# Reading the interface of a minibinder for Death on curing protein

The target is Death on curing protein from Enterobacterales, the toxin of a toxin–antitoxin pair. Its binding site spans helices and a neighbouring loop, mixing aromatic and aliphatic side chains with several arginines.

Target sequence: MIYFLSSQDIIGIHQRMIVAYGGLAGYADPGRIESMATRILNRHIYEGEDDIYILAAAYLLAIARGHCFNDANKRTAFASTALFLRRNGILLRFSPIHEQLTVSAAQGSLDVWHIAEALKQST

Starting minibinder, 74 residues: MKEEVEILIFEEEVEGNKIKVEATLGYDPDKDMIEGEVAIRDMKGKGLPIIPFEGAKDLEEAKRIVRKILGLEN

A model of the two together, with the target as the first chain:
Amino acid sequence: MIYFLSSQDIIGIHQRMIVAYGGLAGYADPGRIESMATRILNRHIYEGEDDIYILAAAYLLAIARGHCFNDANKRTAFASTALFLRRNGILLRFSPIHEQLTVSAAQGSLDVWHIAEALKQST
Amino acid sequence: MKEEVEILIFEEEVEGNKIKVEATLGYDPDKDMIEGEVAIRDMKGKGLPIIPFEGAKDLEEAKRIVRKILGLEN
């Protein structure tokens, strides 16, 4: 069984990013965050995606590009991805490449497959 | 209703890069478990990724997870 993040998990992570690093709190639309989280769940339930690293990469990409928050979208994206992996028994280790990985995801210059491979290399 | 249990503040070197680490550990009374986050900054204070975790059964396991995240333990 794969354990997914709720929209409330992601919102809580964002709050912690603002506390830790500063920035403008808040988000435009909680329904957008909920829809994004549901799409990732549906990728597993209805589209048969079972690769945990692909699902983790989907969180990174969706949150980093989704403009769900007023600030700290990249940091929230990476932290949420790490929590998803941990909830599923995988510990993501810190690597100096993770900052650039997240920037590239936010710019749309890496696809889910390349992101998943990079995450796997840090476990 | 998480309760902050401990904050660990120290410096480390990962792959030749000096970093400042602040690991905040909190107790979740509903799950009776420890969760935490490892906030990483460079020596100028610029924030690098934060790595959260949950599901540590006690403080000793939580501290072990912090060390594993930083490559200090297998």

All structures and binding effects here are computed predictions, not measurements. Each trial edits the reference, meaning the best design so far, beginning with this starting sequence.

## Trial 1: G47V

Does G47V push the binder's affinity up or down?

Prediction: Neither direction, it seems. The binder's loop glycine makes a backbone hydrogen bond to target Arg75, whereas valine rests against target Tyr21. Binder Ile40 and Arg41 also lose their links to the target's Ala20–Tyr21 patch. The new packing may offset these losses, and the reference stays.

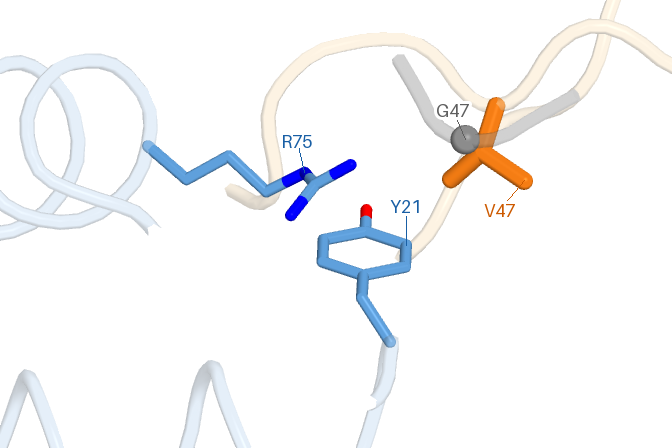
G47V beside target Tyr21 and Arg75, with the old side chain gray, the new one orange and target residues blue. These views use one predicted model apiece and draw its polar contacts as dashes; a bond that most other predictions lack is treated as absent in the text.

## Trial 2: R41F, I65V and I69V

Should we worry that R41F, I65V and I69V together might wreck binding?

Prediction: Yes, binding worsens greatly. In the reference, binder Arg41 hydrogen-bonds to the backbone of target Ala20, and both helix isoleucines touch target Leu91. The variant has no reliable placement. Losing that bond and shortening the isoleucines could both matter, but their effects cannot be separated.

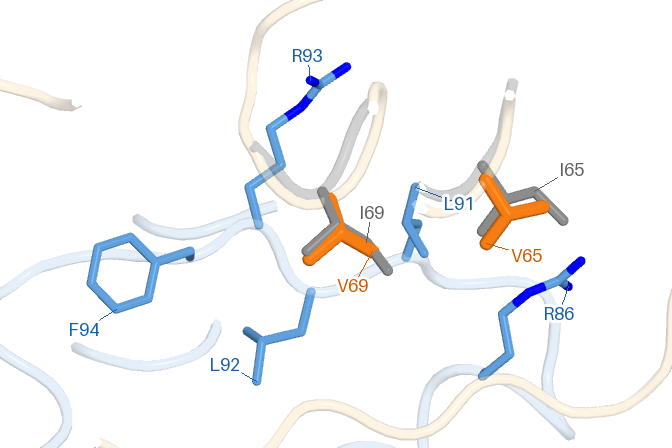
I65V and I69V near target Arg86, Leu91 and Phe94.

## Trial 3: P49R

Does P49R leave binding intact?

Prediction: No, it severely impairs binding. Pro49, on the binder's fourth strand, lies against target Phe78 and Phe94. Arginine yields no convincing complex, probably because a long, charged side chain suits this aromatic patch poorly.

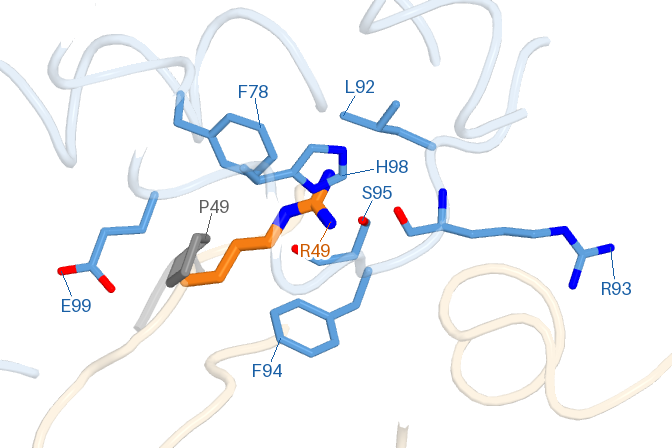
P49R overlaid on the reference pose, near target Phe78, Phe94 and His98.

## Trial 4: R41P

Would you expect R41P to loosen the binder's hold?

Prediction: Yes, it loosens sharply. Arg41, on the binder's third strand, bonds to target Ala20 and leans on target Tyr21. With proline, the docking becomes uncertain. Proline cannot donate that hydrogen bond and may also distort the strand.

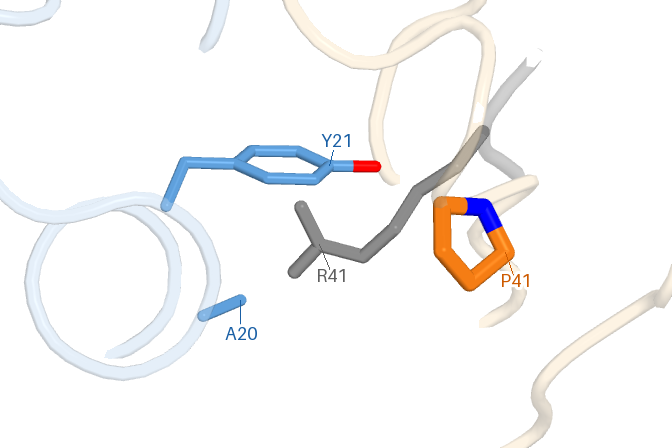
R41P overlaid on the reference pose, beside target Ala20 and Tyr21.

## Trial 5: P52A

Which binds more tightly, the P52A variant or the reference?

Prediction: The reference, by far. Pro52, on the binder's fourth strand, nestles against target Ala79 and Leu83. Alanine gives no dependable pose, suggesting that the ring's packing or its backbone restraint matters.

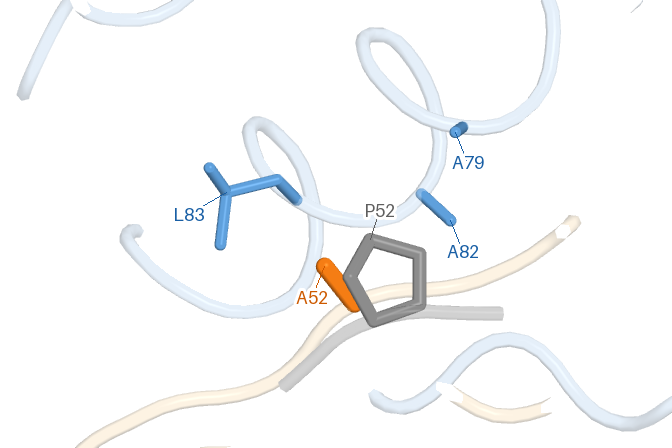
P52A overlaid on the reference pose, with target Ala79, Ala82 and Leu83.

## Trial 6: P52F

How would you characterise the impact of P52F on the bound state?

Prediction: It is strongly destabilised. Phenylalanine offers more hydrophobic surface than proline, yet no clear arrangement replaces the contacts with target Ala79 and Leu83. Its ring may be too bulky here.

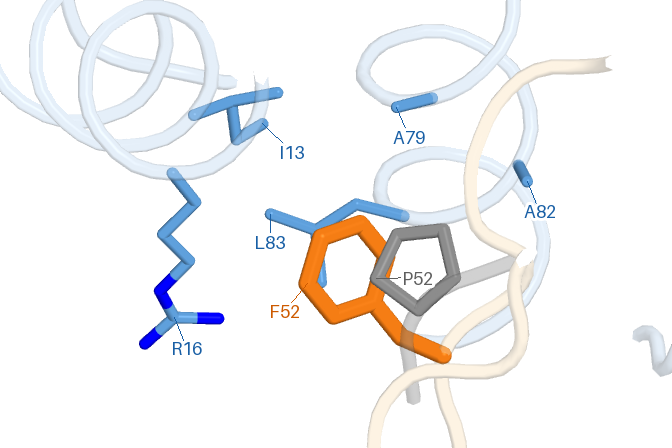
P52F among target Ile13, Arg16, Ala79 and Leu83.

## Trial 7: V14F, R41Y and P52H

In your view, do V14F, R41Y and P52H together move affinity up or down?

Prediction: Far down. Val14, on the binder's first strand, originally touches target Phe94, while binder Arg41 and Pro52 meet the target's helices. The variant cannot be placed with confidence. Losing Pro52 may be enough to explain this, though no edit is isolated.

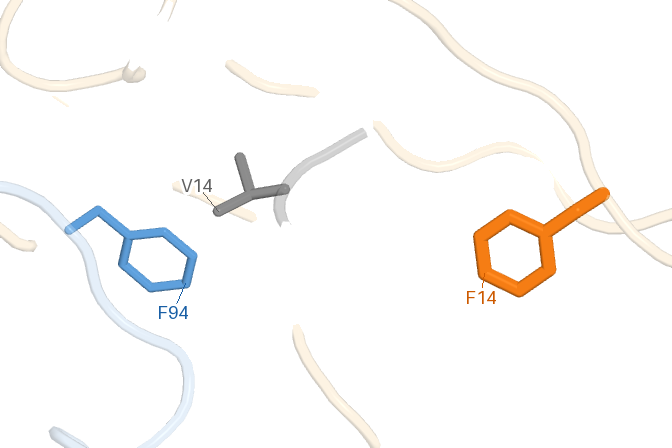
V14F overlaid on the reference pose, beside target Phe94.

## Trial 8: G47F

Is there reason to fear that G47F ruins binding?

Prediction: No, it seems to leave binding alone. Phenylalanine trades glycine's backbone bond to target Arg75 for packing against target Tyr21 and Arg75, while binder Ile40, Arg41 and Leu48 lose hydrogen bonds to the target. As with valine, gains and losses appear to cancel, so the edit is not kept.

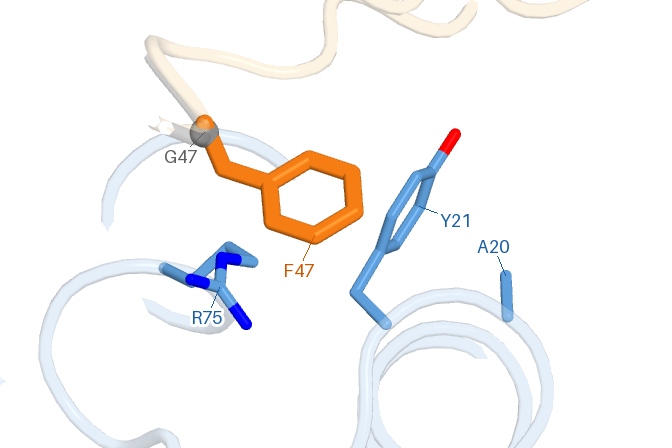
G47F with target Ala20, Tyr21 and Arg75.

## Trial 9: P52M

Does binding survive P52M intact?

Prediction: No, it is badly impaired. Even flexible methionine finds no settled fit where proline meets target Ala79 and Leu83. Small, aromatic and flexible replacements all fare poorly, which points to a need for proline's particular shape.

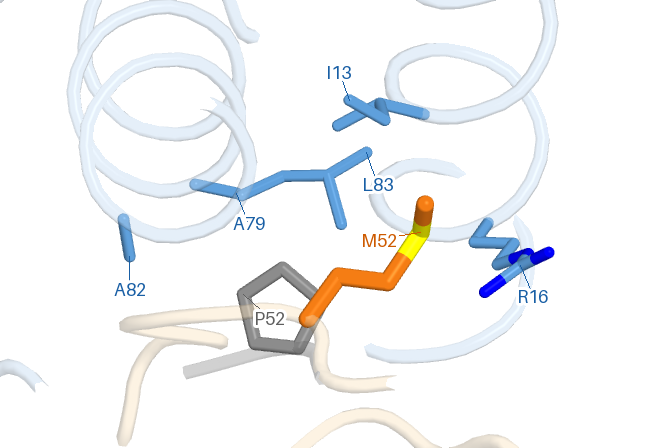
P52M overlaid on the reference pose, near target Ile13, Arg16, Ala79 and Leu83.

## Trial 10: E15R

Would you expect E15R to weaken the binder's grip?

Prediction: Yes, greatly. Glu15, in a binder loop, rests on target Pro96, and arginine leaves the binding mode unresolved. That contact alone does not explain so large an effect, although the charge reversal may contribute.

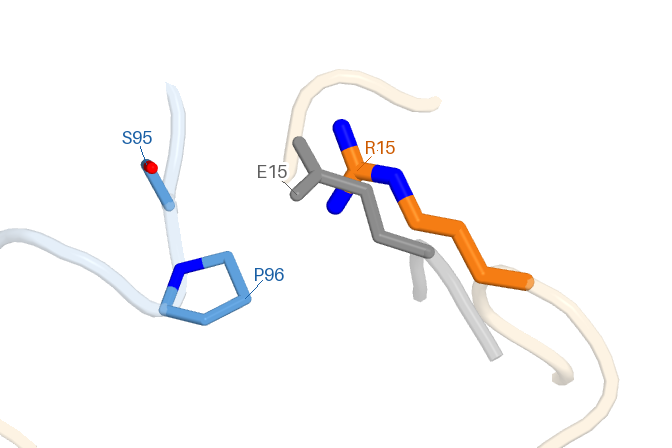
E15R overlaid on the reference pose, beside target Ser95 and Pro96.

## Trial 11: I65M

Compare the I65M variant with the reference: which holds the target more tightly?

Prediction: The reference does. Both side chains reach target Leu91 from the binder's helix, so the contacts do not explain the drop. Branched isoleucine may fit more snugly than the more mobile methionine.

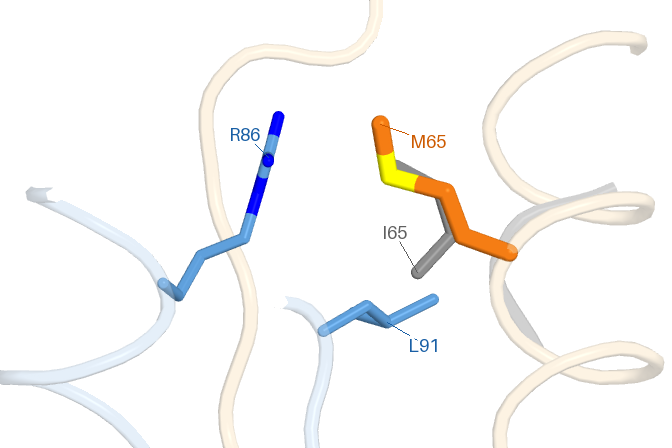
I65M near target Arg86 and Leu91.

## Trial 12: E37D

What does E37D do to the bound state?

Prediction: It stabilises it. On the binder's third strand, aspartate keeps glutamate's salt bridge to target Arg16 but gives up the packing against it. Binder Ala39 now touches target Tyr21, while binder Gly47 loses its bond to target Arg75. The shorter acid may let the strand settle closer. This variant becomes the reference.

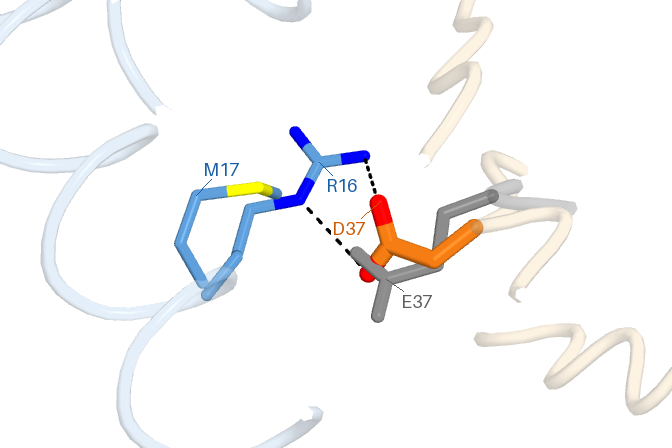
E37D beside target Arg16 and Met17.

## Trial 13: I50F

Would you say I50F pushes affinity up or down?

Prediction: Up. On the binder's fourth strand, isoleucine touches target Met17 and Tyr21. Phenylalanine keeps both and also reaches target Arg16, Ala20 and Ala79, apparently filling space between helices. Backbone hydrogen bonds also form from binder Gly47 to target Arg75 and from binder Pro49 to target Tyr21. I50F joins E37D in the reference.

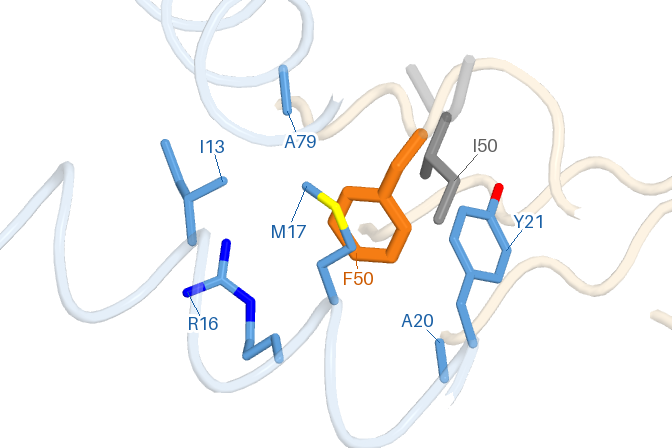
I50F among target Arg16, Met17, Ala20, Tyr21 and Ala79.

## Trial 14: F53E

Should we be concerned that F53E might spoil binding?

Prediction: Yes, binding becomes much worse. Phe53, on the binder's fourth strand, lies against target Arg86. Glutamate could in principle form a salt bridge there, but no credible complex emerges. The broad aromatic surface seems more useful than an opposite charge.

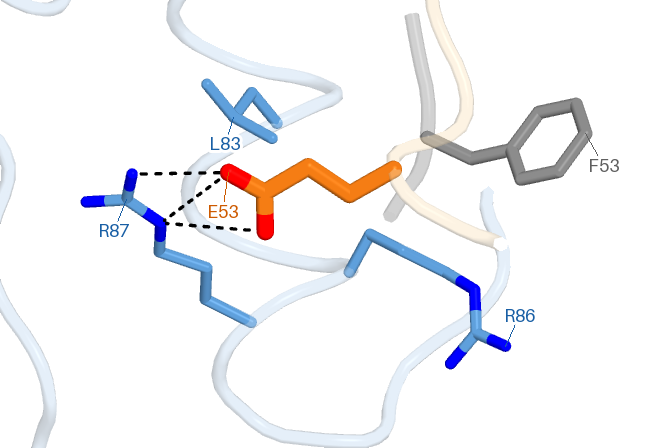
F53E with target Leu83, Arg86 and Arg87.

## Trial 15: A39G

Does A39G preserve binding?

Prediction: No, it impairs binding severely. Ala39, on the binder's third strand, touches target Tyr21, and with glycine the binder's position is uncertain. Removing the methyl group probably costs packing and makes the strand floppier.

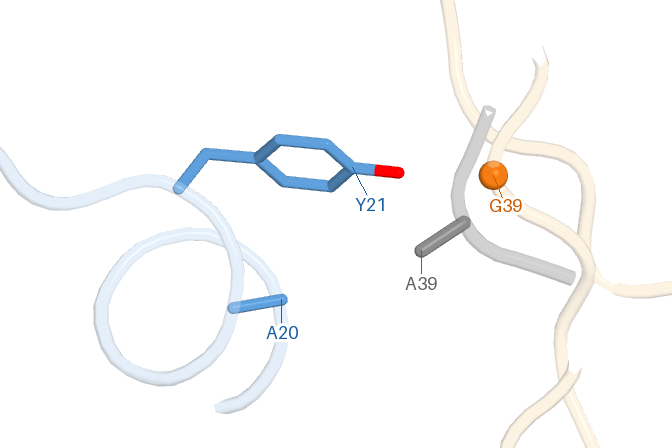
A39G beside target Ala20 and Tyr21.

## Trial 16: G47V, F53L and E54Q

Would G47V, F53L and E54Q together loosen the binder's hold?

Prediction: Yes, by a wide margin. Binder Glu54 forms a salt bridge with target Arg87 that neutral glutamine cannot, and leucine removes the ring facing target Arg86. No trustworthy pose remains. G47V alone changes little in an earlier reference, so suspicion falls on the other two edits without singling out either.

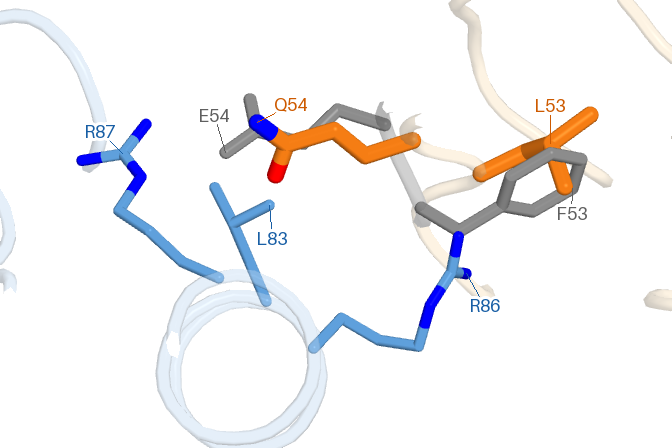
F53L and E54Q near target Leu83, Arg86 and Arg87.

## Trial 17: N17K, G47P and P49V

Which binds more tightly, the reference or the variant with N17K, G47P and P49V?

Prediction: The variant. Binder Val49 keeps proline's contacts with target Tyr21, Phe78 and Phe94 and adds target His98. Binder Pro47 exchanges glycine's hydrogen bond for packing against target Tyr21 and Arg75, while binder Lys17, on the second strand, touches target Pro96 just as asparagine does.

Elsewhere, binder Glu15 gains a hydrogen bond to target Ser95, and binder Leu48 loses its bond to target Tyr21. Valine may suit the strand and proline may steady the loop, but no edit can take sole credit. All three enter the reference.

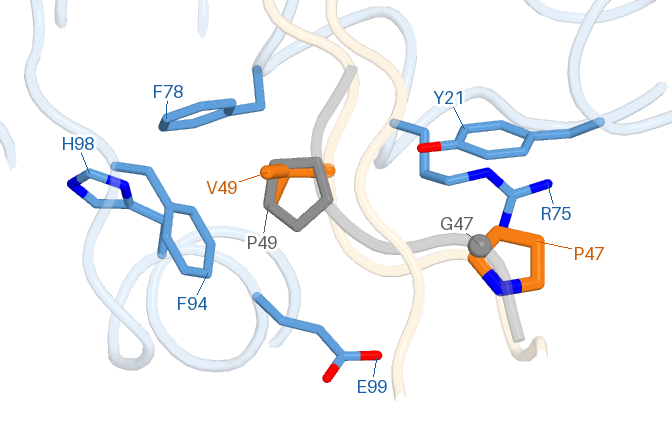
G47P and P49V with target Tyr21, Arg75, Phe78, Phe94 and His98.

## Trial 18: A23V

How would you describe the effect of A23V on the bound state?

Prediction: It is essentially unaltered. Neither alanine nor valine at this position on the binder's second strand makes lasting contact with the target, which probably explains the indifference. The reference keeps alanine.

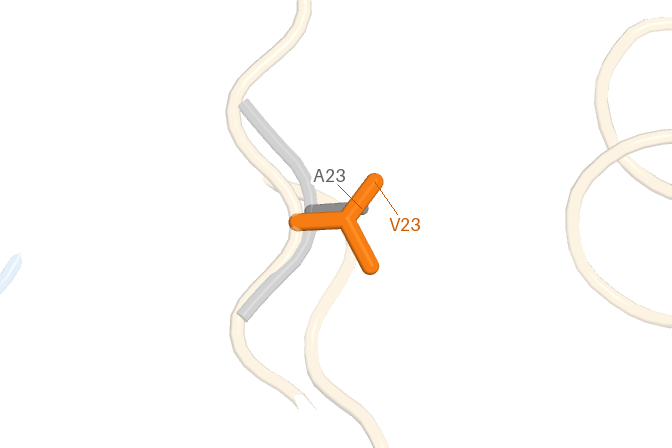
A23V, with no target residue close enough to draw.

## The final design and what the target wants

The best design carries N17K, E37D, G47P, P49V and I50F, and is predicted to bind far better than the start, with a confidently modelled interface.

Final sequence: MKEEVEILIFEEEVEGKKIKVEATLGYDPDKDMIEGDVAIRDMKGKPLVFIPFEGAKDLEEAKRIVRKILGLEN

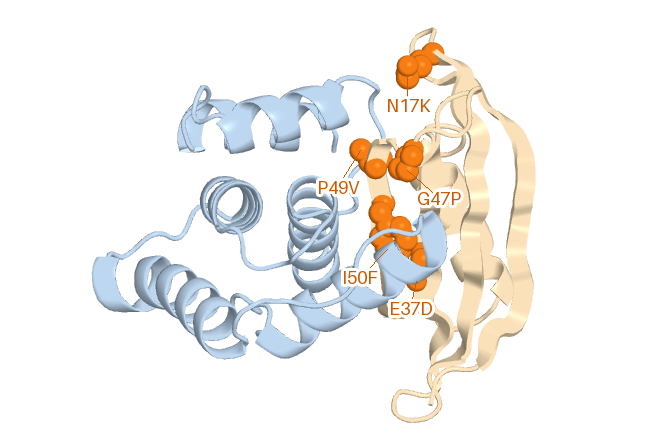
The final complex, with the target pale blue, the binder pale orange and side chains that differ from the start as orange spheres.

The predictions favor a hydrophobic fourth strand at the heart of the interface. That means a compact nonpolar residue at binder position 49 against target Phe78 and Phe94, phenylalanine at 50 beside target Met17 and Tyr21, proline at 52 against target Ala79, and an aromatic ring at 53 against target Arg86.

Around that core, they favor a short acid at binder position 37 for target Arg16, alanine at 39 for target Tyr21, and isoleucine at 65 for target Leu91. They also support keeping binder Glu15 and Arg41 and, less directly, the salt bridge from binder Glu54 to target Arg87. Binder loop position 47 accepts varied side chains.

The changes to avoid, on these predictions, are putting charge at binder positions 49 or 53, reversing it at 15, replacing the proline at 52, and introducing glycine at 39 or proline at 41.